# Substitutions in a minibinder against a pectinesterase inhibitor domain-containing protein

The target is a pectinesterase inhibitor domain-containing protein from Salicaceae.

Target sequence: MKPVTSFFLFSATLSLTFFFHPSVAKGSTNLIQEVCTKTHNKVNCVASLESNPDSKQANLQQLGIIALNLASTKATNTSLYIKTTLLSNKTLGPVNEQALEDCSDQYLDAIQQLDDSLAALLANATNDVRAWVRAAVADVESCENGFKKQVPGQQMLLSSRNAVFRQLCNNVLVINKLLSQTSAGSN

Starting minibinder sequence: SEEDKQLAKKLRLKKFLTESTIKALERLKIILEEGRKDKTDNSERAKWKRRFWERYKPGGDIFGVLEAAKEYLEERVEEIEAMQEELAQ

The predicted pose of the binder on its target:
Amino acid sequence: MKPVTSFFLFSATLSLTFFFHPSVAKGSTNLIQEVCTKTHNKVNCVASLESNPDSKQANLQQLGIIALNLASTKATNTSLYIKTTLLSNKTLGPVNEQALEDCSDQYLDAIQQLDDSLAALLANATNDVRAWVRAAVADVESCENGFKKQVPGQQMLLSSRNAVFRQLCNNVLVINKLLSQTSAGSN
Amino acid sequence: SEEDKQLAKKLRLKKFLTESTIKALERLKIILEEGRKDKTDNSERAKWKRRFWERYKPGGDIFGVLEAAKEYLEERVEEIEAMQEELAQ
């Protein structure tokens, strides 16, 4: 009998949502700080993770869910910004419009990759989380590189938003790496 | 009151995490279904979904297990919403 990933998935899913433990405030705060020391930009990581109410009481897997939601929200808002603010500009011209449409498609694809990553995270499939979050980053890098190719010599209109998205995804990858180490060490 | 404010914050977080889990279970069902049905798409994403299906299919009735988990969590969301409604009164 190999009862295996199906039972593990079910068990992990149920334990996530029903055991919200009271935590010592120092311990909860220490977890966010510990995670963010492993990121390139600790200050932005802390600001992002602490922006949600009561994130300080989250365990590591719950923090991963919060981090994924932040990245997904940023991708959604960026897709909306492209459609409603940038593409509404009648003076763009067809090459700029095509580059922005491609970026909108890349962000929509990234959102799907992050949705898949959430499923993998709850299944404790840390290799799949890593792969799919990296695919979401690659979509946004394609947006940036594709814009450079289609409109050479112009500043990328989305560079700041792309950088924030990549940072939010990096926070997810750091949390996922820590989760993989915890699972490997449990035996 | 301050106690009511703390309870409201805890209920919002608990609801958010529960609803995120329900969404993840729906996505997991979709991923497994696509991996099971699509044998011909050569994209890396399709290949990953097929490998994901192969990893989980030996575990019995995975779709039944996922549906039962989703139904359980939906009931928990209803309980949380009832508590939020009572707190708002």
């Amino acid at each position: 009998m190999k009862p295996v990933t199906s039972f593990f998935l079910f068990s992990a899913t149920l334990s996530l949502t029903f055991f919200f433990h009271p935590s010592v405030a120092k311990g909860s705060t220490n977890l966010i700080q510990e995670v963010c020391t492993k990121t390139h930009n600790k200050v932005n990581c802390v600001a992002s993770l602490e922006s949600n109410p009561d994130s300080k009481q989250a365990n590591l897997q719950q923090l991963g869910i919060i981090a994924l939601n932040l990245a997904s929200t940023k991708a959604t808002n960026t897709s909306l910004y492209i459609k409603t603010t940038l593409l509404s500009n009648k003076t763009l011209g067809p090459v700029n419009e095509q580059a922005l449409e491609d970026c909108s498609d890349q962000y929509l694809d990234a959102i799907q990759q992050l949705d898949d990553s959430l499923a993998a995270l709850l299944a404790n499939a840390t290799n799949d989380v890593r792969a799919w979050v990296r695919a979401a980053v690659a979509d946004v890098e394609s947006c940036e590189n594709g814009f450079k190719k289609q409109v050479p010599g112009q500043q990328m209109l989305l560079s700041s938003r792309n950088a924030v998205f990549r940072q939010l995804c990096n926070n997810v990858l750091v949390i996922n790496k820590l989760l993989s180490q915890t699972s490997a060490g449990s035996n | 009151s301050e106690e009511d404010k703390q309870l409201a914050k805890k209920l919002r977080l608990k609801k958010f995490l529960t609803e995120s889990t329900i969404k993840a279970l729906e996505r997991l069902k979709i991923i497994l279904e696509e991996g099971r049905k699509d044998k011909t798409d050569n994209s890396e994403r399709a290949k990953w979904k097929r490998r994901f299906w192969e990893r989980y299919k030996p575990g019995g009735d995975i779709f039944g297990v996922l549906e039962a988990a989703k139904e359980y969590l939906e009931e928990r969301v209803e309980e949380i919403e009832a508590m939020q409604e009572e707190l708002a009164q």

Every structure and binding outcome here is predicted from modeled complexes, not measured.

1. The first mutant changes arginine 45 to alanine in the binder's second helix, and the calculation strongly disfavors it against the starting design, which remains the baseline. Arg45 forms a salt bridge with target Asp109, whereas alanine has neither the charge nor the reach to do so. The mutant cannot be placed reliably on the target, so the contacts do not reveal which property matters.

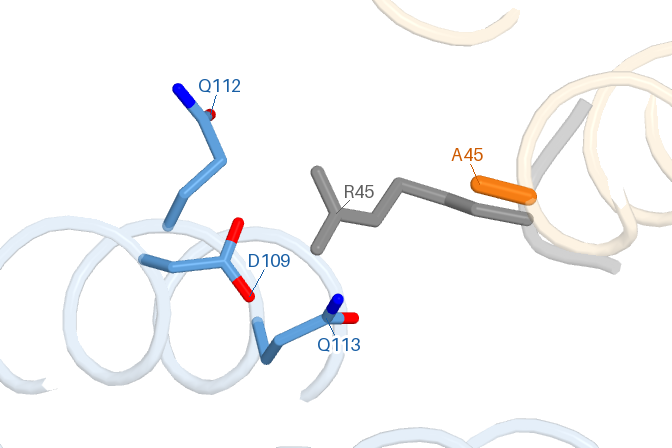
Arginine 45 to alanine, with the old side chain in gray, the new one in orange, and target Asp109, Gln112 and Gln113 in blue. Here and below, any dashes link polar atoms that lie close in one sampled model; the text counts only contacts that most of the models share.

2. Changing isoleucine 31 to histidine in the binder's first helix is a predicted loss, and isoleucine stays. Ile31 rests against target Asp116. A flat, polar ring may fit that space less well than a branched hydrocarbon, but the mutant's modeled position is too uncertain to confirm this.

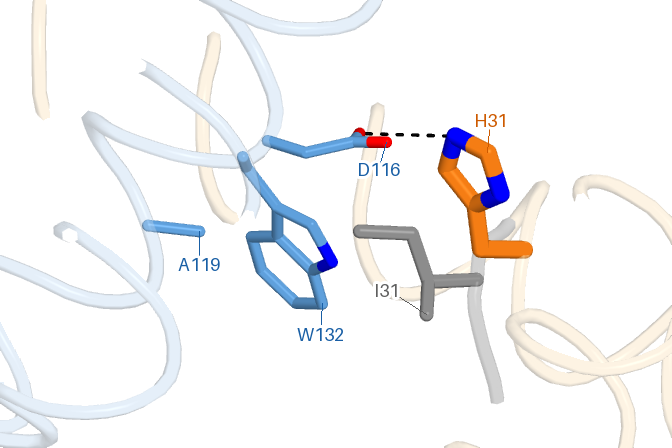
Isoleucine 31 to histidine, near target Asp116, Ala119 and Trp132.

3. Tryptophan 48 to isoleucine, in the second helix, is far superior by the score and becomes the baseline. Trp48 lies against target Trp132, while the smaller Ile48 touches both that ring and target Asp128. The binder also shifts, bringing its Lys23, Arg45 and Lys49 against target Leu118, Gln113 and Trp132, respectively. A reasonable inference is that the bulky indole keeps the helices from settling, so that a smaller side chain improves the fit well beyond its own position.

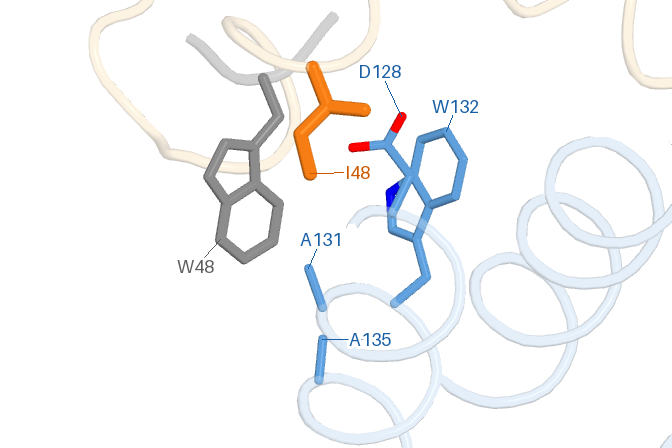
Tryptophan 48 to isoleucine, with target Asp128, Ala131, Trp132 and Ala135.

4. The calculation favors leucine 13 to phenylalanine in the first helix, and the substitution is carried forward. In the baseline, Leu13 touches target Asp54 and Gln57. Phe13 keeps the Asp54 contact and extends to target Ala58, Gln62 and Ile66, although binder Leu17 parts from target Ile65. The broader ring probably covers more of this junction between a target loop and helix, including the nonpolar surfaces of Ala58 and Ile66.

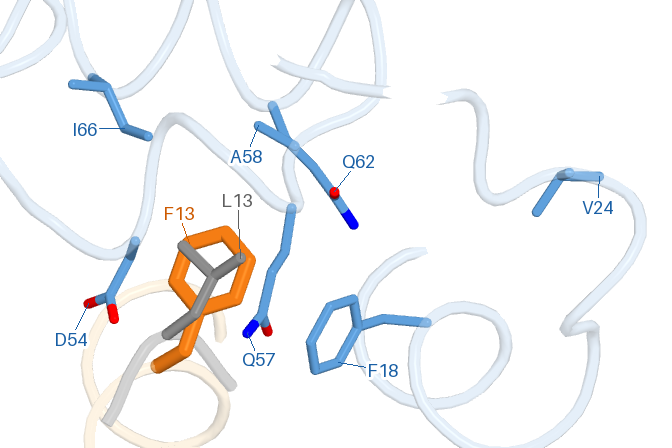
Leucine 13 to phenylalanine, among target Asp54, Gln57, Ala58, Gln62 and Ile66.

5. Arginine 55 to methionine, in the second helix, leaves the prediction essentially unchanged and is not kept. Arg55 only grazes target Ala123 and Ala125, and Met55 makes similarly faint contact with target Val4. The binder moves, with its Leu17 exchanging target Phe18 for Phe19. Neither side chain at position 55 engages much surface, which may be why removing the charge matters so little.

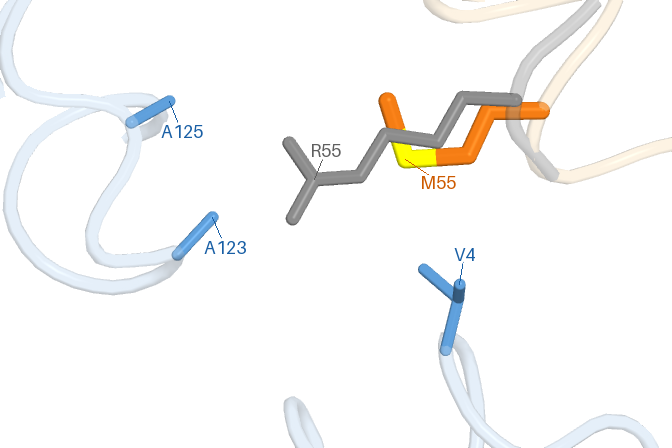
Arginine 55 to methionine, shown with target Val4, Ala123 and Ala125.

6. Changing arginine 45 to lysine is computed to be neutral, so the baseline keeps arginine. Lysine preserves both the salt bridge to target Asp109 and the packing against target Gln113, as one might expect of another long, positively charged side chain. Elsewhere, binder Leu17 loses contact with target Phe18 at no evident cost.

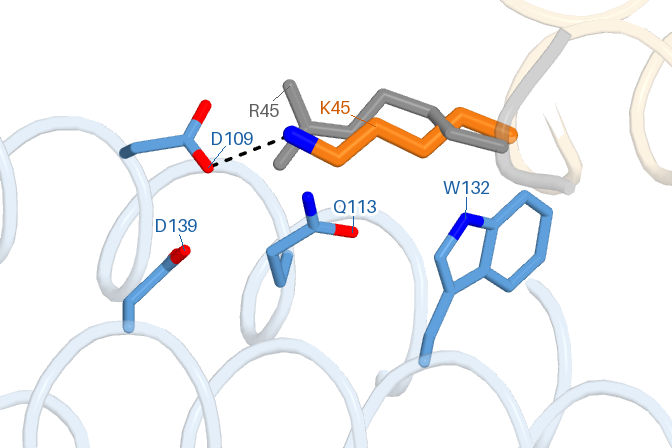
Arginine 45 to lysine, with target Asp109, Gln113, Trp132 and Asp139.

7. This mutant combines phenylalanine 16 to tyrosine in the first helix with phenylalanine 52 to tryptophan in the second. The pair is a predicted gain, and both enter the baseline. Tyr16 retains the old ring's contacts with target Ile66 and Asn69, gives up Ile65, and adds a hydrogen bond to Asn69. Trp52 still lies against target Ala120, Ala125 and Trp132, newly reaches Ala123, and hydrogen-bonds to Asp128, which Phe52 simply touches. Binder Ser20 also gains a hydrogen bond to target Asn69, while binder Lys23 loses its packing against target Asp115. Both new rings carry a hydrogen-bond donor, which plausibly suits these partly polar surfaces, but neither substitution can be credited alone.

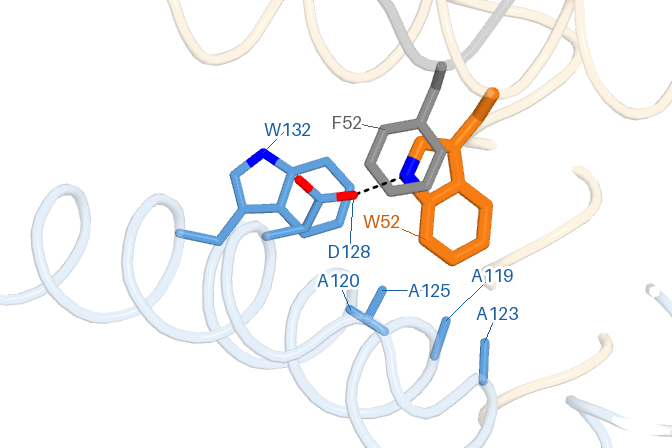
Phenylalanine 52 to tryptophan, among target Ala120, Ala123, Ala125, Asp128 and Trp132.

8. Tyrosine 56 to phenylalanine, in the second helix, is level with the baseline by the score and is not adopted. Tyr56 leans on target Phe10, whereas Phe56 has no lasting contact with the target. That aromatic pairing therefore seems to contribute little to predicted binding.

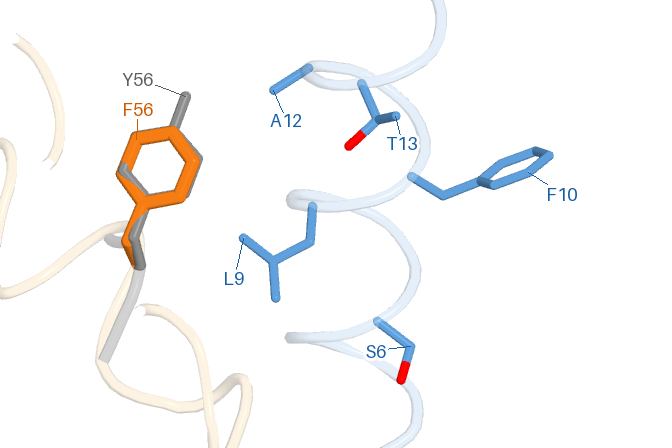
Tyrosine 56 to phenylalanine, with target Ser6, Leu9, Phe10 and Thr13.

9. In the binder's third helix, arginine 76 to alanine is neither favored nor disfavored, and the baseline stands. Arg76 lies against target Phe19, and alanine loses that contact without making another. Trimming a side chain to a methyl group is a useful test of its contribution, and here the contact appears dispensable.

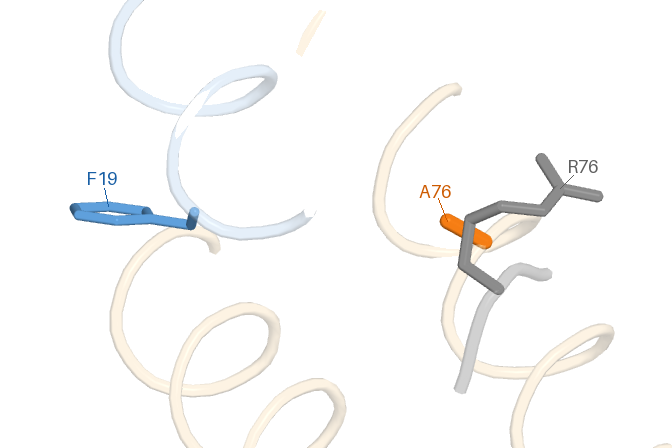
Arginine 76 to alanine, shown with target Phe19.

10. Tyrosine 56 to isoleucine makes no appreciable difference to the prediction, so tyrosine remains. The branched side chain touches target Phe7 in place of Phe10, and binder Trp52 loses its contact with target Ala123. Together with the phenylalanine mutant, this suggests that position 56 needs neither a hydroxyl nor an aromatic ring.

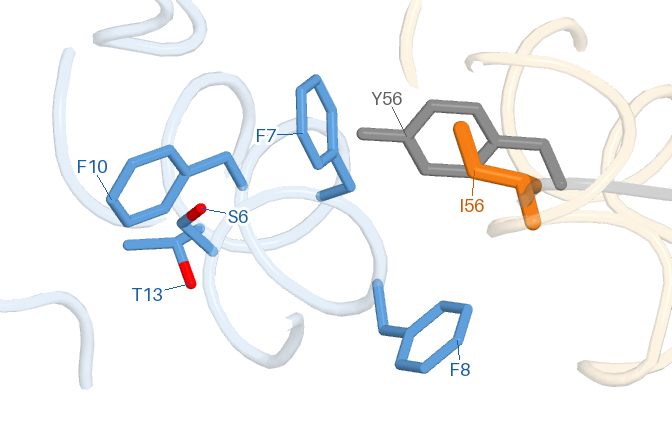
Tyrosine 56 to isoleucine, near target Phe7, Phe8, Phe10 and Thr13.

11. Serine 20 to isoleucine, in the first helix, is computed to be unfavorable and is dropped. Ser20 hydrogen-bonds to target Asn69. Isoleucine cannot make that bond and instead packs against target Ile65 and Leu118. Added hydrophobic contact often helps, but here it apparently fails to repay the loss of the polar interaction or the cost of fitting a bulkier residue.

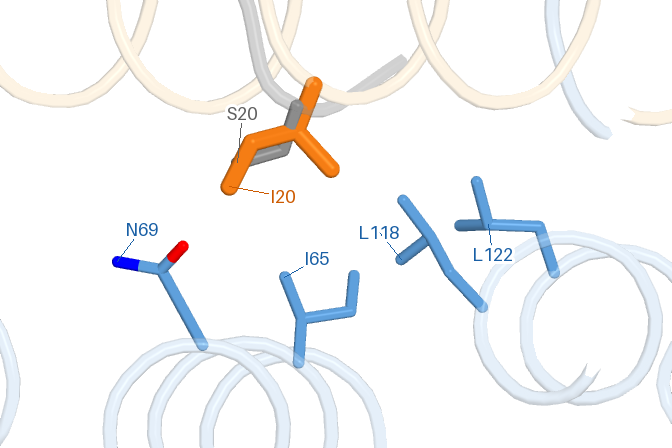
Serine 20 to isoleucine, among target Ile65, Asn69, Leu118 and Leu122.

12. The calculation is indifferent to arginine 76 to leucine, and the baseline is unchanged. Leucine might seem a natural partner for target Phe19, which the arginine touches, yet it forms no persistent contact with the target. The result agrees with the alanine mutant at this position.

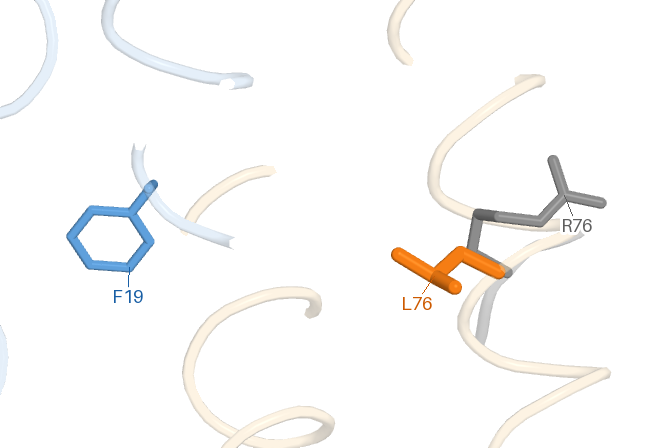
Arginine 76 to leucine, shown with target Phe19.

13. Proline 58 to valine, in the loop between the binder's second and third helices, brings no predicted gain or loss and is left out. Pro58 has no consistent partner, while Val58 reaches target Lys2 and Thr5. These lie at the very start of the target chain, where flexibility may make extra contact worth little.

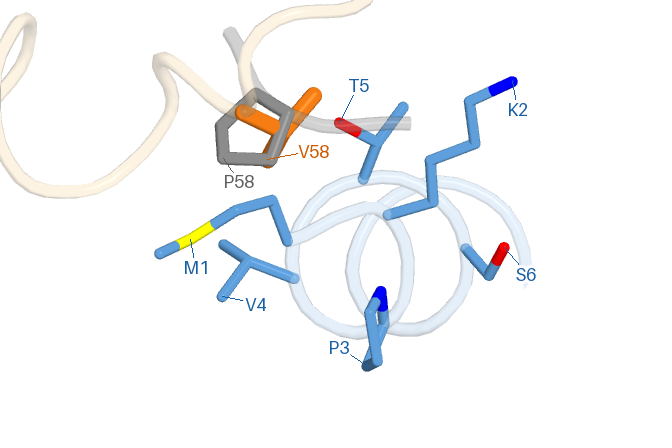
Proline 58 to valine, with target residues Met1 through Ser6.

14. Phenylalanine 13 to arginine comes together with tyrosine 72 to leucine in the third helix, and the mutant is inferior by the score. Neither substitution is kept. Phe13 now spans target Asp54, Gln57, Ala58, Gln62 and Ile66, but Arg13 touches only Asp54, with no salt bridge despite the opposite charges. Leu72 loses the contact that Tyr72 makes with target Phe20. Reduced packing is the likely cause, though the penalty cannot be divided between the two sites.

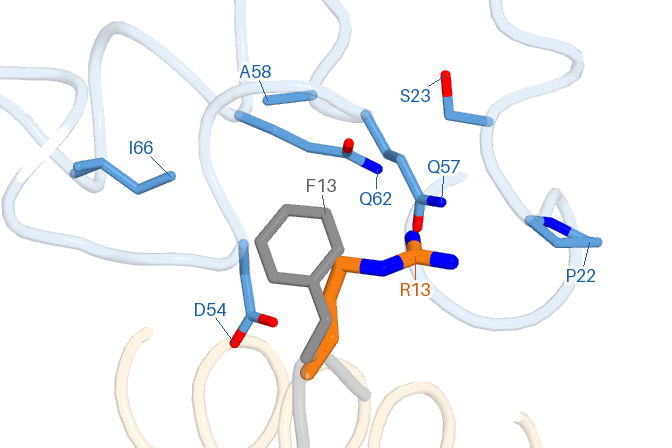
Phenylalanine 13 to arginine, with target Asp54, Gln57, Ala58, Gln62 and Ile66.

15. Arginine 45 to tyrosine is computed to be about as favorable as the baseline, which retains arginine. Tyrosine gives up the salt bridge with target Asp109 and the contact with Gln113, and settles against target Trp132. Positive charge is thus not essential in this background. With lysine also tolerated and alanine strongly disfavored in the starting design, the position seems to need a side chain large enough to reach the target.

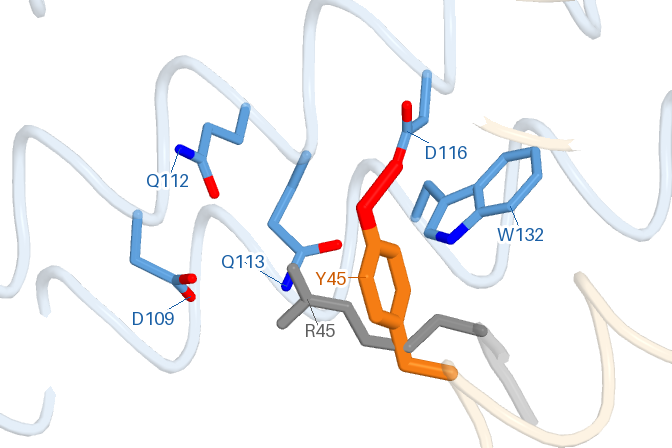
Arginine 45 to tyrosine, near target Asp109, Gln113, Asp116 and Trp132.

16. Pairing tyrosine 16 to tryptophan with isoleucine 31 to tyrosine produces a large predicted loss, and the baseline holds. Trp16 still touches target Asn69 but loses the hydrogen bond to it and the contact with target Ile66. Tyr31 keeps touching target Asp116 and adds a hydrogen bond there, but leaves target Trp132. The binder shifts: its Arg12 loses a salt bridge to target Asp54, and its Phe13 leaves target Gln57 and Ala58. New contacts from binder Lys10, Phe13 and Leu17 to target Asp54, Asn52 and Ile65, respectively, do not compensate. Extra bulk at either site, or both, may displace the first helix.

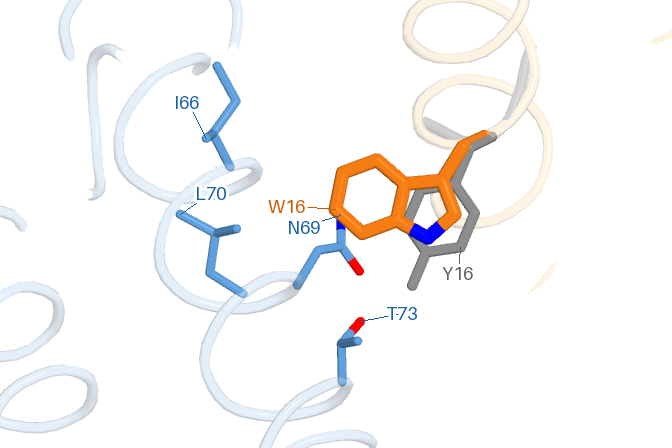
Tyrosine 16 to tryptophan, with the old binder overlaid on the new pose beside target Ile66, Asn69, Leu70 and Thr73.

17. Arginine 76 to phenylalanine roughly ties with the baseline in the calculation and is not carried forward. The new ring only brushes target Phe19, against which arginine packs. With small, aliphatic and aromatic replacements all neutral, this position appears to have little influence on predicted binding.

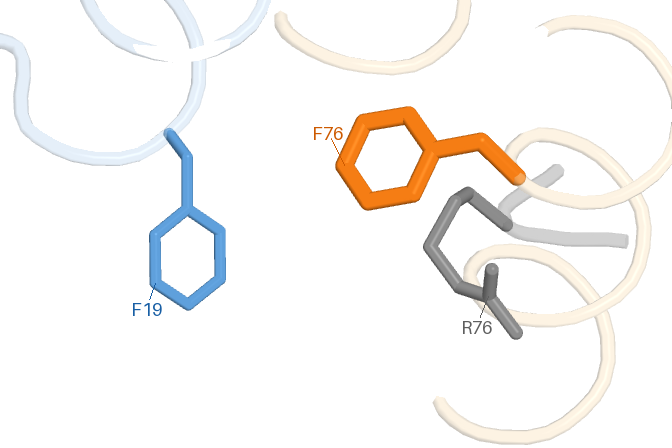
Arginine 76 to phenylalanine, shown with target Phe19.

18. Phenylalanine 13 to threonine and alanine 24 to methionine, both in the first helix, are together strongly disfavored by the calculation, and neither is retained. Thr13 touches and hydrogen-bonds to target Asp54 but abandons the rest of the patch that phenylalanine covers. Met24 keeps alanine's contacts with target Leu118 and Leu122 and adds Ile65. Lost coverage at position 13 could explain the result, as could crowding at position 24, and this mutant does not separate them.

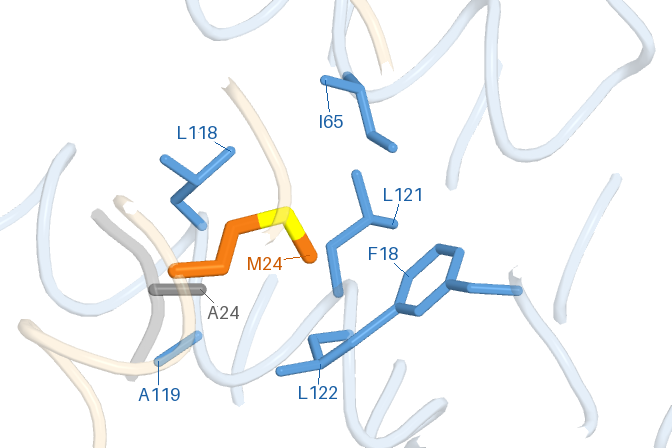
Alanine 24 to methionine, among target Phe18, Ile65, Leu118 and Leu122.

The best design overall is mutant 7, which is far superior to the start by the score and has a confidently predicted interface. It carries leucine 13 to phenylalanine, phenylalanine 16 to tyrosine, tryptophan 48 to isoleucine and phenylalanine 52 to tryptophan.

Final minibinder sequence: SEEDKQLAKKLRFKKYLTESTIKALERLKIILEEGRKDKTDNSERAKIKRRWWERYKPGGDIFGVLEAAKEYLEERVEEIEAMQEELAQ

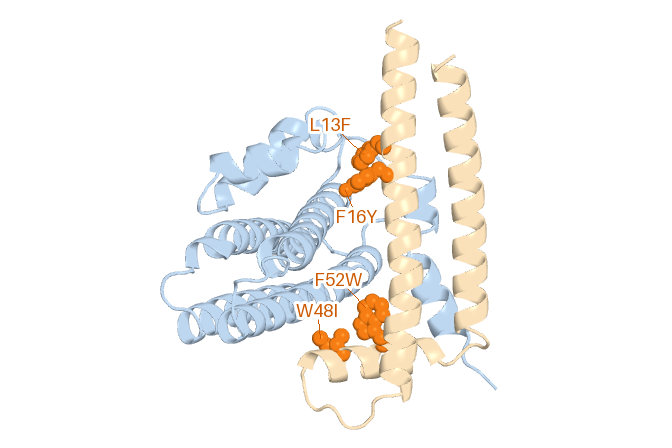
The whole final complex, with the target in pale blue, the binder in pale orange and the side chains that differ from the start as orange spheres.

The predictions favor an interface carried by the binder's first two helices. On the first, they favor phenylalanine at position 13, covering the target patch around Ala58 and Ile66, and a small hydrogen-bonding residue at 20, facing target Asn69. Ala24 and Ile31 supply compact nonpolar packing. Binder Arg12, Lys23 and Arg27 pair with target Asp54, Asp115 and Asp116, though no mutant tests these charges directly.

On the second helix, the calculation much prefers isoleucine to tryptophan at position 48, beside target Trp132, and accepts arginine, lysine or tyrosine at 45. Binder Tyr16 and Trp52 are favored as a pair, combining ring packing with hydrogen bonds to target Asn69 and Asp128. Binder positions 55, 56, 58 and 76 tolerate the replacements tried without benefiting from them.

The predictions argue against alanine at binder position 45, histidine at 31 and isoleucine at 20. They also disfavor enlarging 16 and 31 together, and both double mutants that put a polar residue at 13. Across the series, an added contact or hydrogen bond is no guarantee of a predicted gain, and seems most useful when the surrounding fit is preserved.